# Substitutions in a nanobody designed against a NifU family protein

The target was a NifU family protein, or possibly one domain of it, from Candidatus Bathyarchaeota archaeon.

Target sequence: MYERVRRVLDEKVTPLLRAEGGFIKLIDVSEDGRVLVEMGGACAGCPFKQLTIKGFVERLVKQEVPEVREVQVLA

Starting nanobody, numbered sequentially along the chain: QVQLVESGGGLVQAGGSLRLSCAASGITVSTYNMGWYRQAPGKERELVAGIESIVDSTYYADSVKGRFTISRDNAKNTVYLQMNSLKPEDTAVYYCAAAKGLLGEYEYWGQGTQVTVSS

Folding the sequences together gives this model.
């Protein structure tokens, strides 16, 4: 599961974040499908970090890796 | 100058419905990430519902799924939050917010509208 999630992040997410000066780092994938990531970059708008994770990142990861239950961002 | 103006809040009995509106000026709602956030007294502001602009997806917090619907009217440059089956725990100040890009750069916030759900 970890490698499949990492591949989705590297192929689908990182290029777009990098274009805005940001990054995403895979921290952990639990066996029950919880994914923990770190996201950073030029903007520190904490309230919208959650929308990006839940509306964009989680959507793409679940499409490619259906076993994933949720994606959470490290605080 | 960017403005987000919320309206439609008020007092409603449990089980009732309200529709919040967020009229935007100075930005185009179709190209910004748009979100409804709420803050109850003594609690942190939380994301309730949002429209992510790149994949045009909607997000709902678990506590409101199936009861709340976010929508967008591009012709009126307005975002809505339809709130059905309201519960006392939905009582909060609701804020419309907008941000550009995946990193939330250049965020804007409305003044907030009070929603109070009586038991």
């Amino acid at each position: 599961m970890y490698e499949r999630v990492r591949r989705v992040l590297d192929e689908k997410v990182t290029p777009l974040l990098r274009a805005e000066g940001g990054f995403i780092k895979l921290i952990d994938v639990s066996e029950d499908g919880r994914v923990l990531v770190e996201m950073g970059g030029a903007c520190a708008g904490c309230p919208f970090k959650q929308l990006t994770i839940k509306g964009f990142v989680e959507r793409l990861v679940k499409q490619e890796v259906p076993e994933v239950r949720e994606v959470q961002v490290l605080a | 100058q960017v403005q987000l103006v919320e309206s439609g809040g008020g007092l409603v009995q449990a089980g009732g419905s309200l529709r919040l509106s967020c009229a935007a000026s100075g930005i185009t709602v179709s190209t910004y990430n748009m979100g409804w956030y709420r803050q109850a007294p003594g609690k942190e502001r939380e994301l309730v519902a949002g429209i992510e602009s790149i994949v045009d997806s909607t997000y709902y917090a678990d506590s409101v799924k199936g009861r709340f619907t976010i929508s967008r009217d591009n012709a009126k440059n307005t975002v809505y939050l339809q709130m059905n089956s309201l519960k006392p725990e939905d009582t909060a100040v609701y804020y419309c917010a907008a941000a550009k890009g995946l990193l939330g750069e250049y965020e804007y916030w409305g003044q907030g509208t009070q929603v109070t759900v009586s038991s």

All structures and binding changes reported here were computed, and none was measured.

## M34L/E105K

M34L/E105K was predicted to be beneficial, and this design became the running best. In CDR3, Glu105 had no steady contact, whereas Lys105 hydrogen-bonded to the backbone of target Glu20. A positive side chain may suit that acidic neighbourhood. CDR1 position 34 remained marginal to the interface, although its contribution could not be separated.

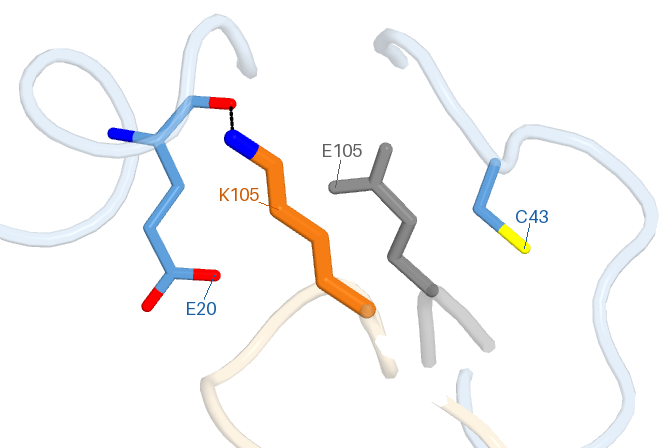
E105K near target Glu20 and Cys43, with the old side chain in gray, the new one in orange and target residues in blue. In every panel, a dashed line is a polar contact in that particular model; only those that persist from model to model count as bonds in the text.

## L102V/L103R

L102V/L103R gave a predicted loss against the running best. In CDR3, Leu102 had packed against target Leu16, Leu17, Thr52 and Phe56. The shorter valine lost Leu16, Phe56 and a backbone hydrogen bond to Thr52. Arg103 gained a hydrogen bond to the target Glu20 backbone but gave up packing on Leu17, and binder Lys105 lost its bond. Reduced hydrophobic contact was a plausible cause.

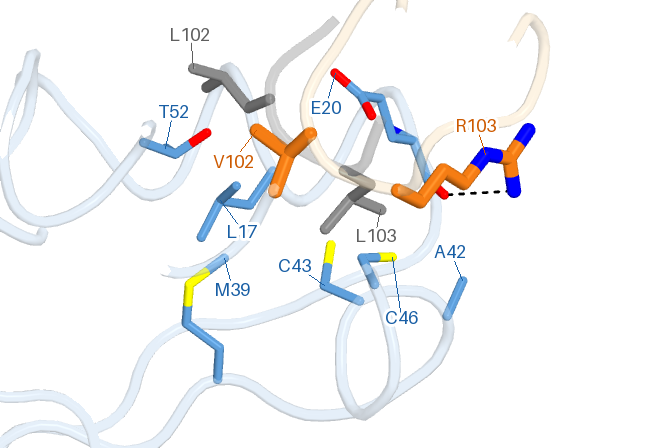
L102V/L103R with target Leu17, Glu20, Ala42, Cys43 and Thr52.

## Y59G/L102E

Y59G/L102E was predicted to be strongly deleterious, and no reliable binding pose emerged. Gly59 removed the CDR2 ring that had rested against target Lys54. Glu102 introduced a negative charge where leucine had met a largely hydrophobic patch beside target Glu20. Either could have disrupted the interface.

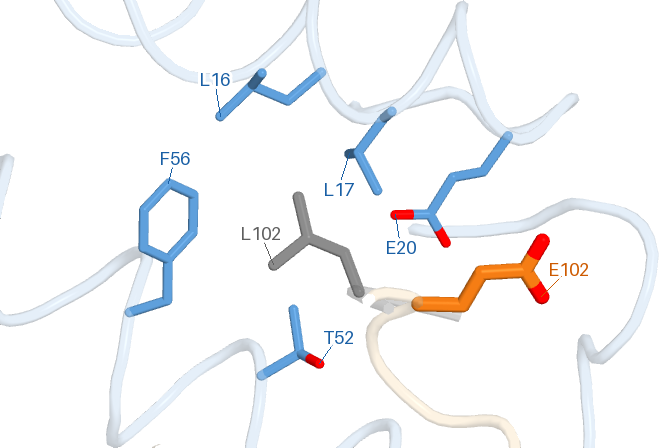
L102E overlaid on the earlier pose, with target Leu16, Leu17, Glu20, Thr52 and Phe56.

## L34F/L103F

The predicted effect of L34F/L103F was harmful. Phe103 kept leucine's packing on target Leu17, Glu20 and Gly22 and added Met39 and Cys43, while Phe34 stayed peripheral. However, framework Tyr37 lost contact with target Phe48, and binder Lys105 lost its hydrogen bond. The added bulk may have displaced other parts of the interface.

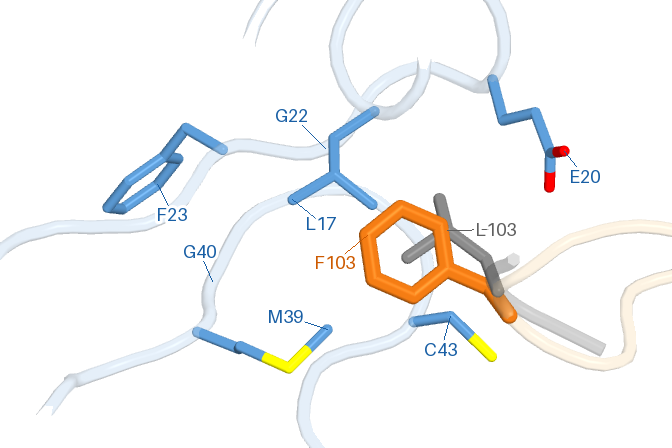
L103F with target Leu17, Glu20, Gly22, Met39 and Cys43.

## I54E/L103I

A predicted loss also followed I54E/L103I. In CDR2, Ile54 had packed on target Phe56, but glutamate, a poor match for that nonpolar ring, made no lasting contact. Ile103 traded target Leu17 and Gly22 for Ala42, Cys43 and Cys46. Binder Glu52 left target Phe56 and formed a salt bridge with Arg59, which apparently did not compensate.

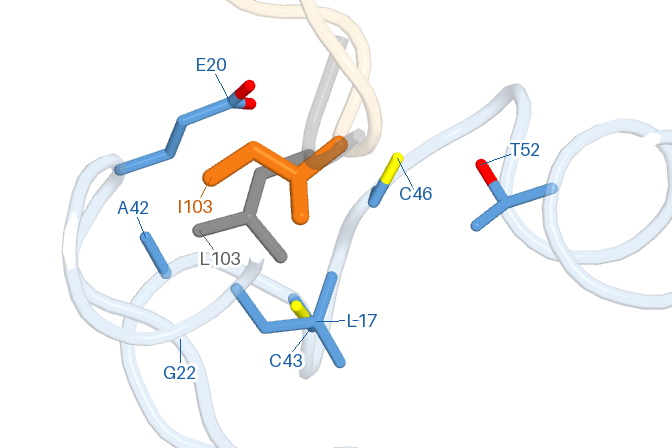
L103I with target Leu17, Glu20, Gly22, Ala42, Cys43 and Cys46.

## L34M/E52D/S57Y

L34M/E52D/S57Y produced a large predicted loss, leaving the complex without a dependable pose. Met34 restored the starting residue. In CDR2, Asp52 shortened a side chain that had packed on target Leu51, Gly55 and Phe56. Tyr57 replaced a small serine hydrogen-bonded to the target Gly55 backbone and may have been too bulky so near the helix.

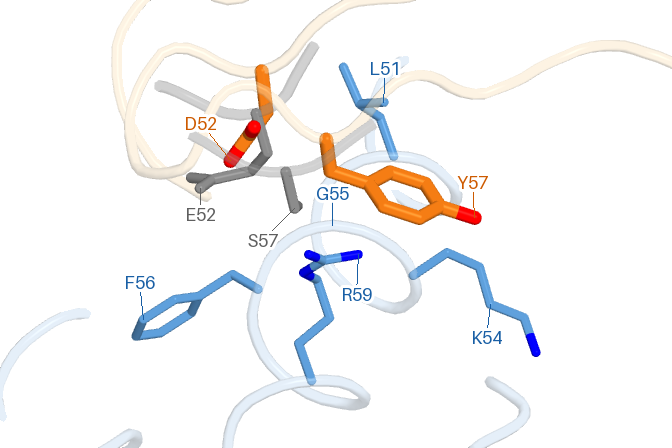
E52D/S57Y with target Leu51, Gly55, Phe56 and Arg59.

## G35S/Y59F

G35S/Y59F was predicted to be deleterious. Phe59 lacked the tyrosine hydroxyl but still packed on target Lys54, and CDR1 Ser35, like glycine, only grazed target Phe48. Binder Tyr37 and Leu103 lost packing on target Phe48 and Gly22, respectively. Contacts at the substituted positions did not explain the result.

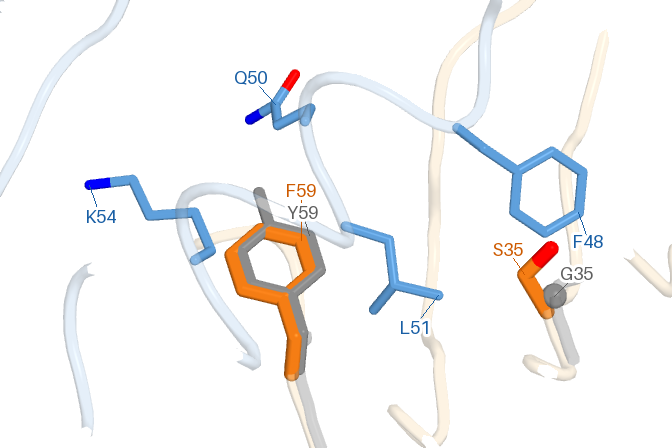
G35S/Y59F with target Phe48, Gln50, Leu51 and Lys54.

## S57G/L102H

S57G/L102H brought a predicted gain and was carried forward as the running best. Gly57 replaced serine's side-chain hydrogen bond to target Gly55 with one between the backbones. Nearby, binder Val55 gained a backbone hydrogen bond to target Arg59 and packing on Leu60, suggesting that CDR2 lay more snugly against the helix.

His102 lost target Leu17 but retained Leu16, Thr52, Phe56 and both backbone hydrogen bonds, to Glu20 and Thr52. Framework Tyr37 and Leu47 lost some packing. Neither substitution was tested alone.

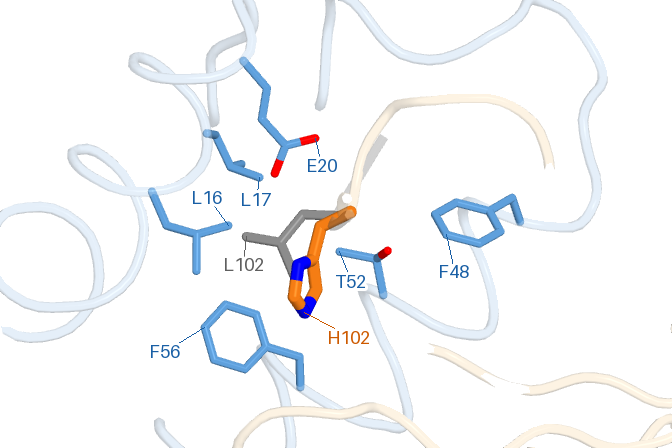
L102H with target Leu16, Leu17, Glu20, Thr52 and Phe56.

## N33F/Y59I

N33F/Y59I was predicted to be very harmful, and the nanobody could not be placed with confidence. CDR1 Asn33 had packed on target Phe48, where a ring may have been too large. Binder Tyr59 by now spanned target Gln50, Leu51 and Lys54, a surface that the shorter isoleucine would probably cover less well.

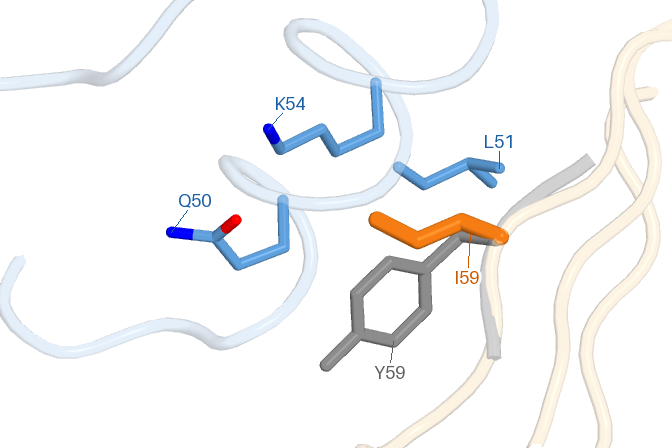
Y59I overlaid on the earlier pose, with target Gln50, Leu51 and Lys54.

## I51P/A99G

For I51P/A99G, the predicted loss was large and the binding pose unresolved. Binder Ile51 had made little contact, but proline there could have distorted the backbone leading into CDR2. In CDR3, Gly99 removed the methyl group that had packed on target Phe48.

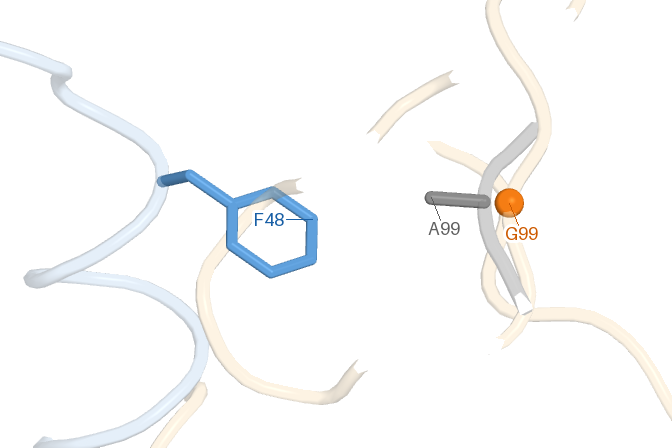
A99G overlaid on the earlier pose, with target Phe48.

## Y59S/L103Y

Y59S/L103Y was predicted to be strongly deleterious and yielded no credible pose. Ser59 offered a hydroxyl without the ring's packing surface. Binder Leu103 had nestled among target Leu17, Glu20, Met39, Gly41 and Ala42, a site that might not accommodate the longer, more polar tyrosine.

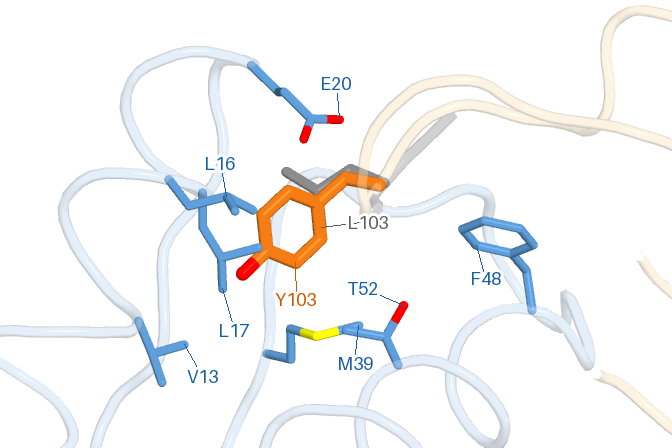
L103Y overlaid on the earlier pose, with target Leu17, Glu20 and Met39.

## V55Y/H102M

V55Y/H102M resulted in a predicted loss. In CDR2, Tyr55 preserved valine's contacts with target Phe56 and Arg59 but not Leu60. Met102 kept all of histidine's contacts and added target Leu17. These modest differences gave no clear explanation.

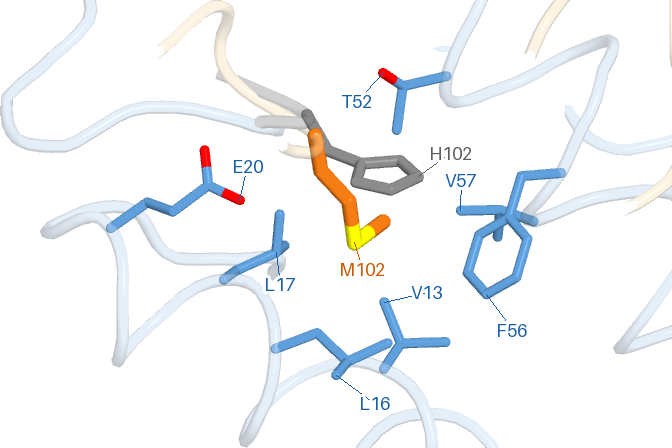
H102M with target Leu16, Leu17, Glu20, Thr52 and Phe56.

## D56L/Y59S

D56L/Y59S was predicted to be highly harmful, with no trustworthy pose. CDR2 Asp56 had only brushed target Arg59, although leucine removed any charge attraction between them. Ser59 again took away the ring that covered target Gln50, Leu51 and Lys54. Two large losses with Ser59 implicated it without isolating it.

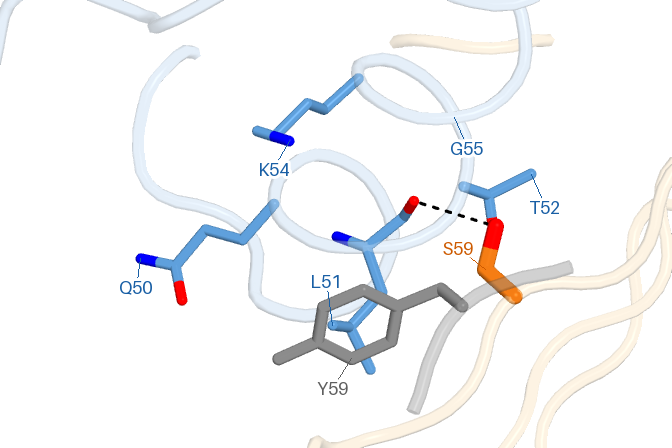
Y59S with target Gln50, Leu51 and Lys54.

## G57Y/L103G

A large predicted loss accompanied G57Y/L103G, and the pose was uncertain. Tyr57 again added bulk where the binder approached the backbone of target Gly55. Gly103 removed the side chain that had packed on target Leu17, Met39 and their neighbours. Crowding at one site and a gap at the other were both plausible.

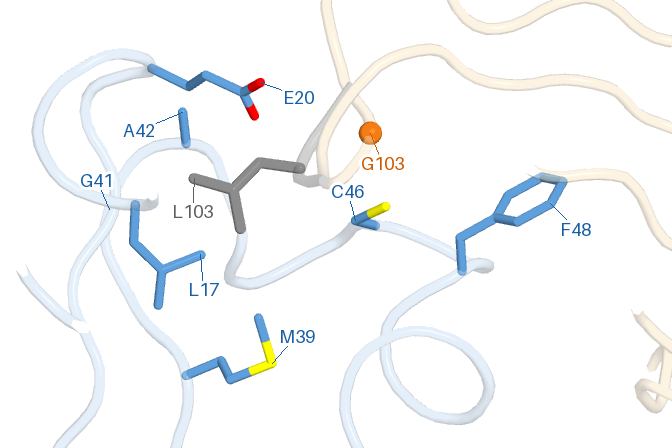
L103G with target Leu17, Glu20, Met39, Gly41 and Ala42.

## N33L/G104V

N33L/G104V was predicted to be deleterious. Leu33 kept target Phe48 and added Leu51, while Val104 in CDR3 packed on target Glu20. However, binder His102 lost target Leu16 and exchanged its backbone hydrogen bond to Thr52 for a side-chain one, and binder Glu52 lost target Gly55. The branched valine may have shifted the loop.

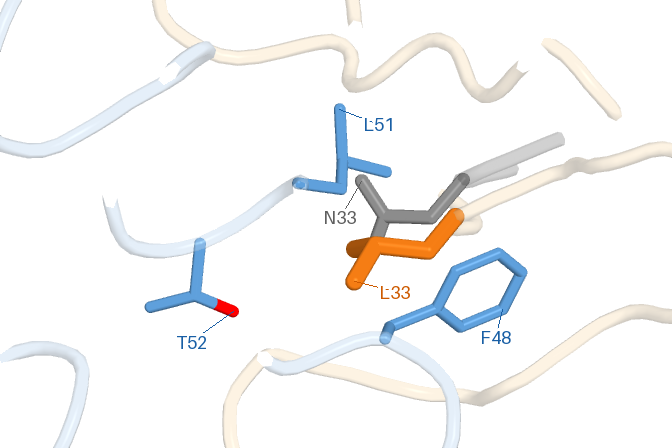
N33L with target Phe48, Leu51 and Thr52.

## N33Q/G104S/Y106F

N33Q/G104S/Y106F was predicted to be helpful and became the running best. In CDR3, Tyr106 had lacked a steady contact, whereas Phe106 packed on target Pro47, a suitable nonpolar partner for its ring. Gln33 gave up packing on target Phe48, and Ser104 made only slight contacts around target Glu20 and Cys43.

Binder Tyr59 gained a hydrogen bond to target Gln50, framework Leu47 regained packing there, and Lys105 packed on target Cys43. Binder Val55 and Ala99 lost target Leu60 and Phe48, respectively. The gain could not be assigned to one substitution.

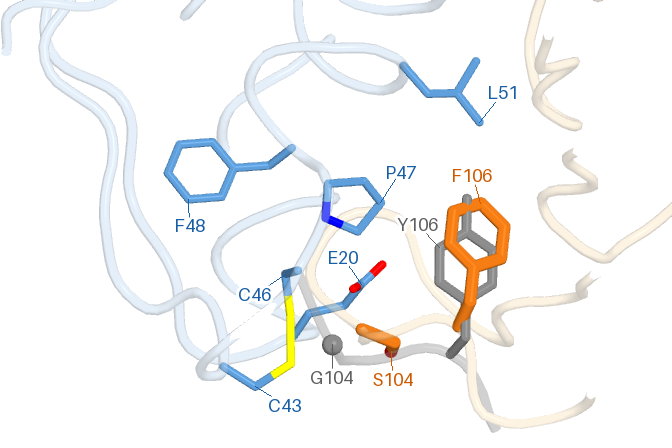
G104S/Y106F with target Glu20, Cys43, Cys46, Pro47 and Phe48.

## G50V/S104G

G50V/S104G gave a large predicted loss and no well-defined pose. CDR2 Gly50 had lain at the edge of target Leu51, perhaps leaving too little room for valine. Gly104 removed serine's light contacts, but earlier running bests had tolerated it, making Val50 the likelier cause.

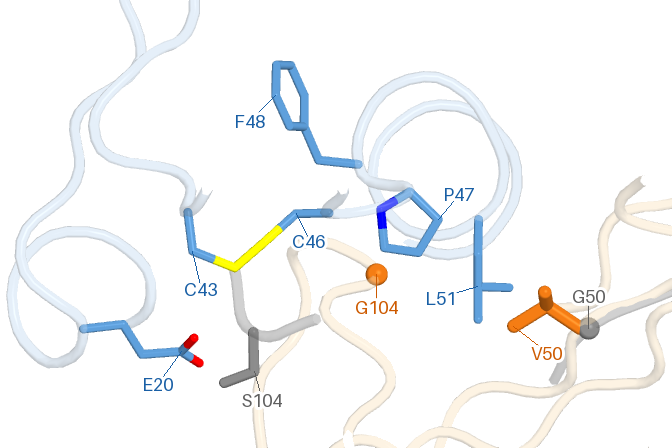
G50V/S104G overlaid on the earlier pose, with target Glu20, Cys43, Pro47, Phe48 and Leu51.

## Overall best design and target preferences

The best design carried N33Q/M34L/S57G/L102H/G104S/E105K/Y106F. It showed a large predicted gain over the start, with a moderately confident interface.

Final sequence: QVQLVESGGGLVQAGGSLRLSCAASGITVSTYQLGWYRQAPGKERELVAGIESIVDGTYYADSVKGRFTISRDNAKNTVYLQMNSLKPEDTAVYYCAAAKGHLSKFEYWGQGTQVTVSS

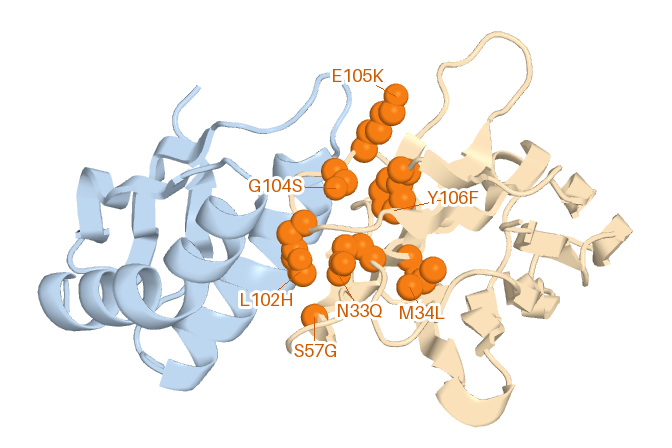
The final complex, with the target in pale blue, the binder in pale orange and side chains that differ from the start as orange spheres.

In CDR3, the predictions favored a residue at 102 long enough to reach target Leu16 and Phe56, as histidine did, with backbone hydrogen bonds to target Glu20 and Thr52. They favored a medium-sized hydrophobic residue at 103, specifically leucine, against target Leu17. Small Ser104, Lys105 beside target Cys43 and aromatic Phe106 on target Pro47 completed the loop.

In CDR2, they favored Glu52 and the nonpolar Ile54 and Val55 around target Phe56, with glycine at 50 and 57, close to the target helix. At 59 they favored tyrosine, whose ring covered target Leu51 and Lys54 and whose hydroxyl could bond to Gln50.

Because substitutions were always combined, the individual preferences remained inferences. The predictions argued against replacing binder Tyr59 or Leu103, adding bulk at 50 or 57, placing proline at 51, or introducing acidic side chains at 54 or 102, which faced the target's hydrophobic patch.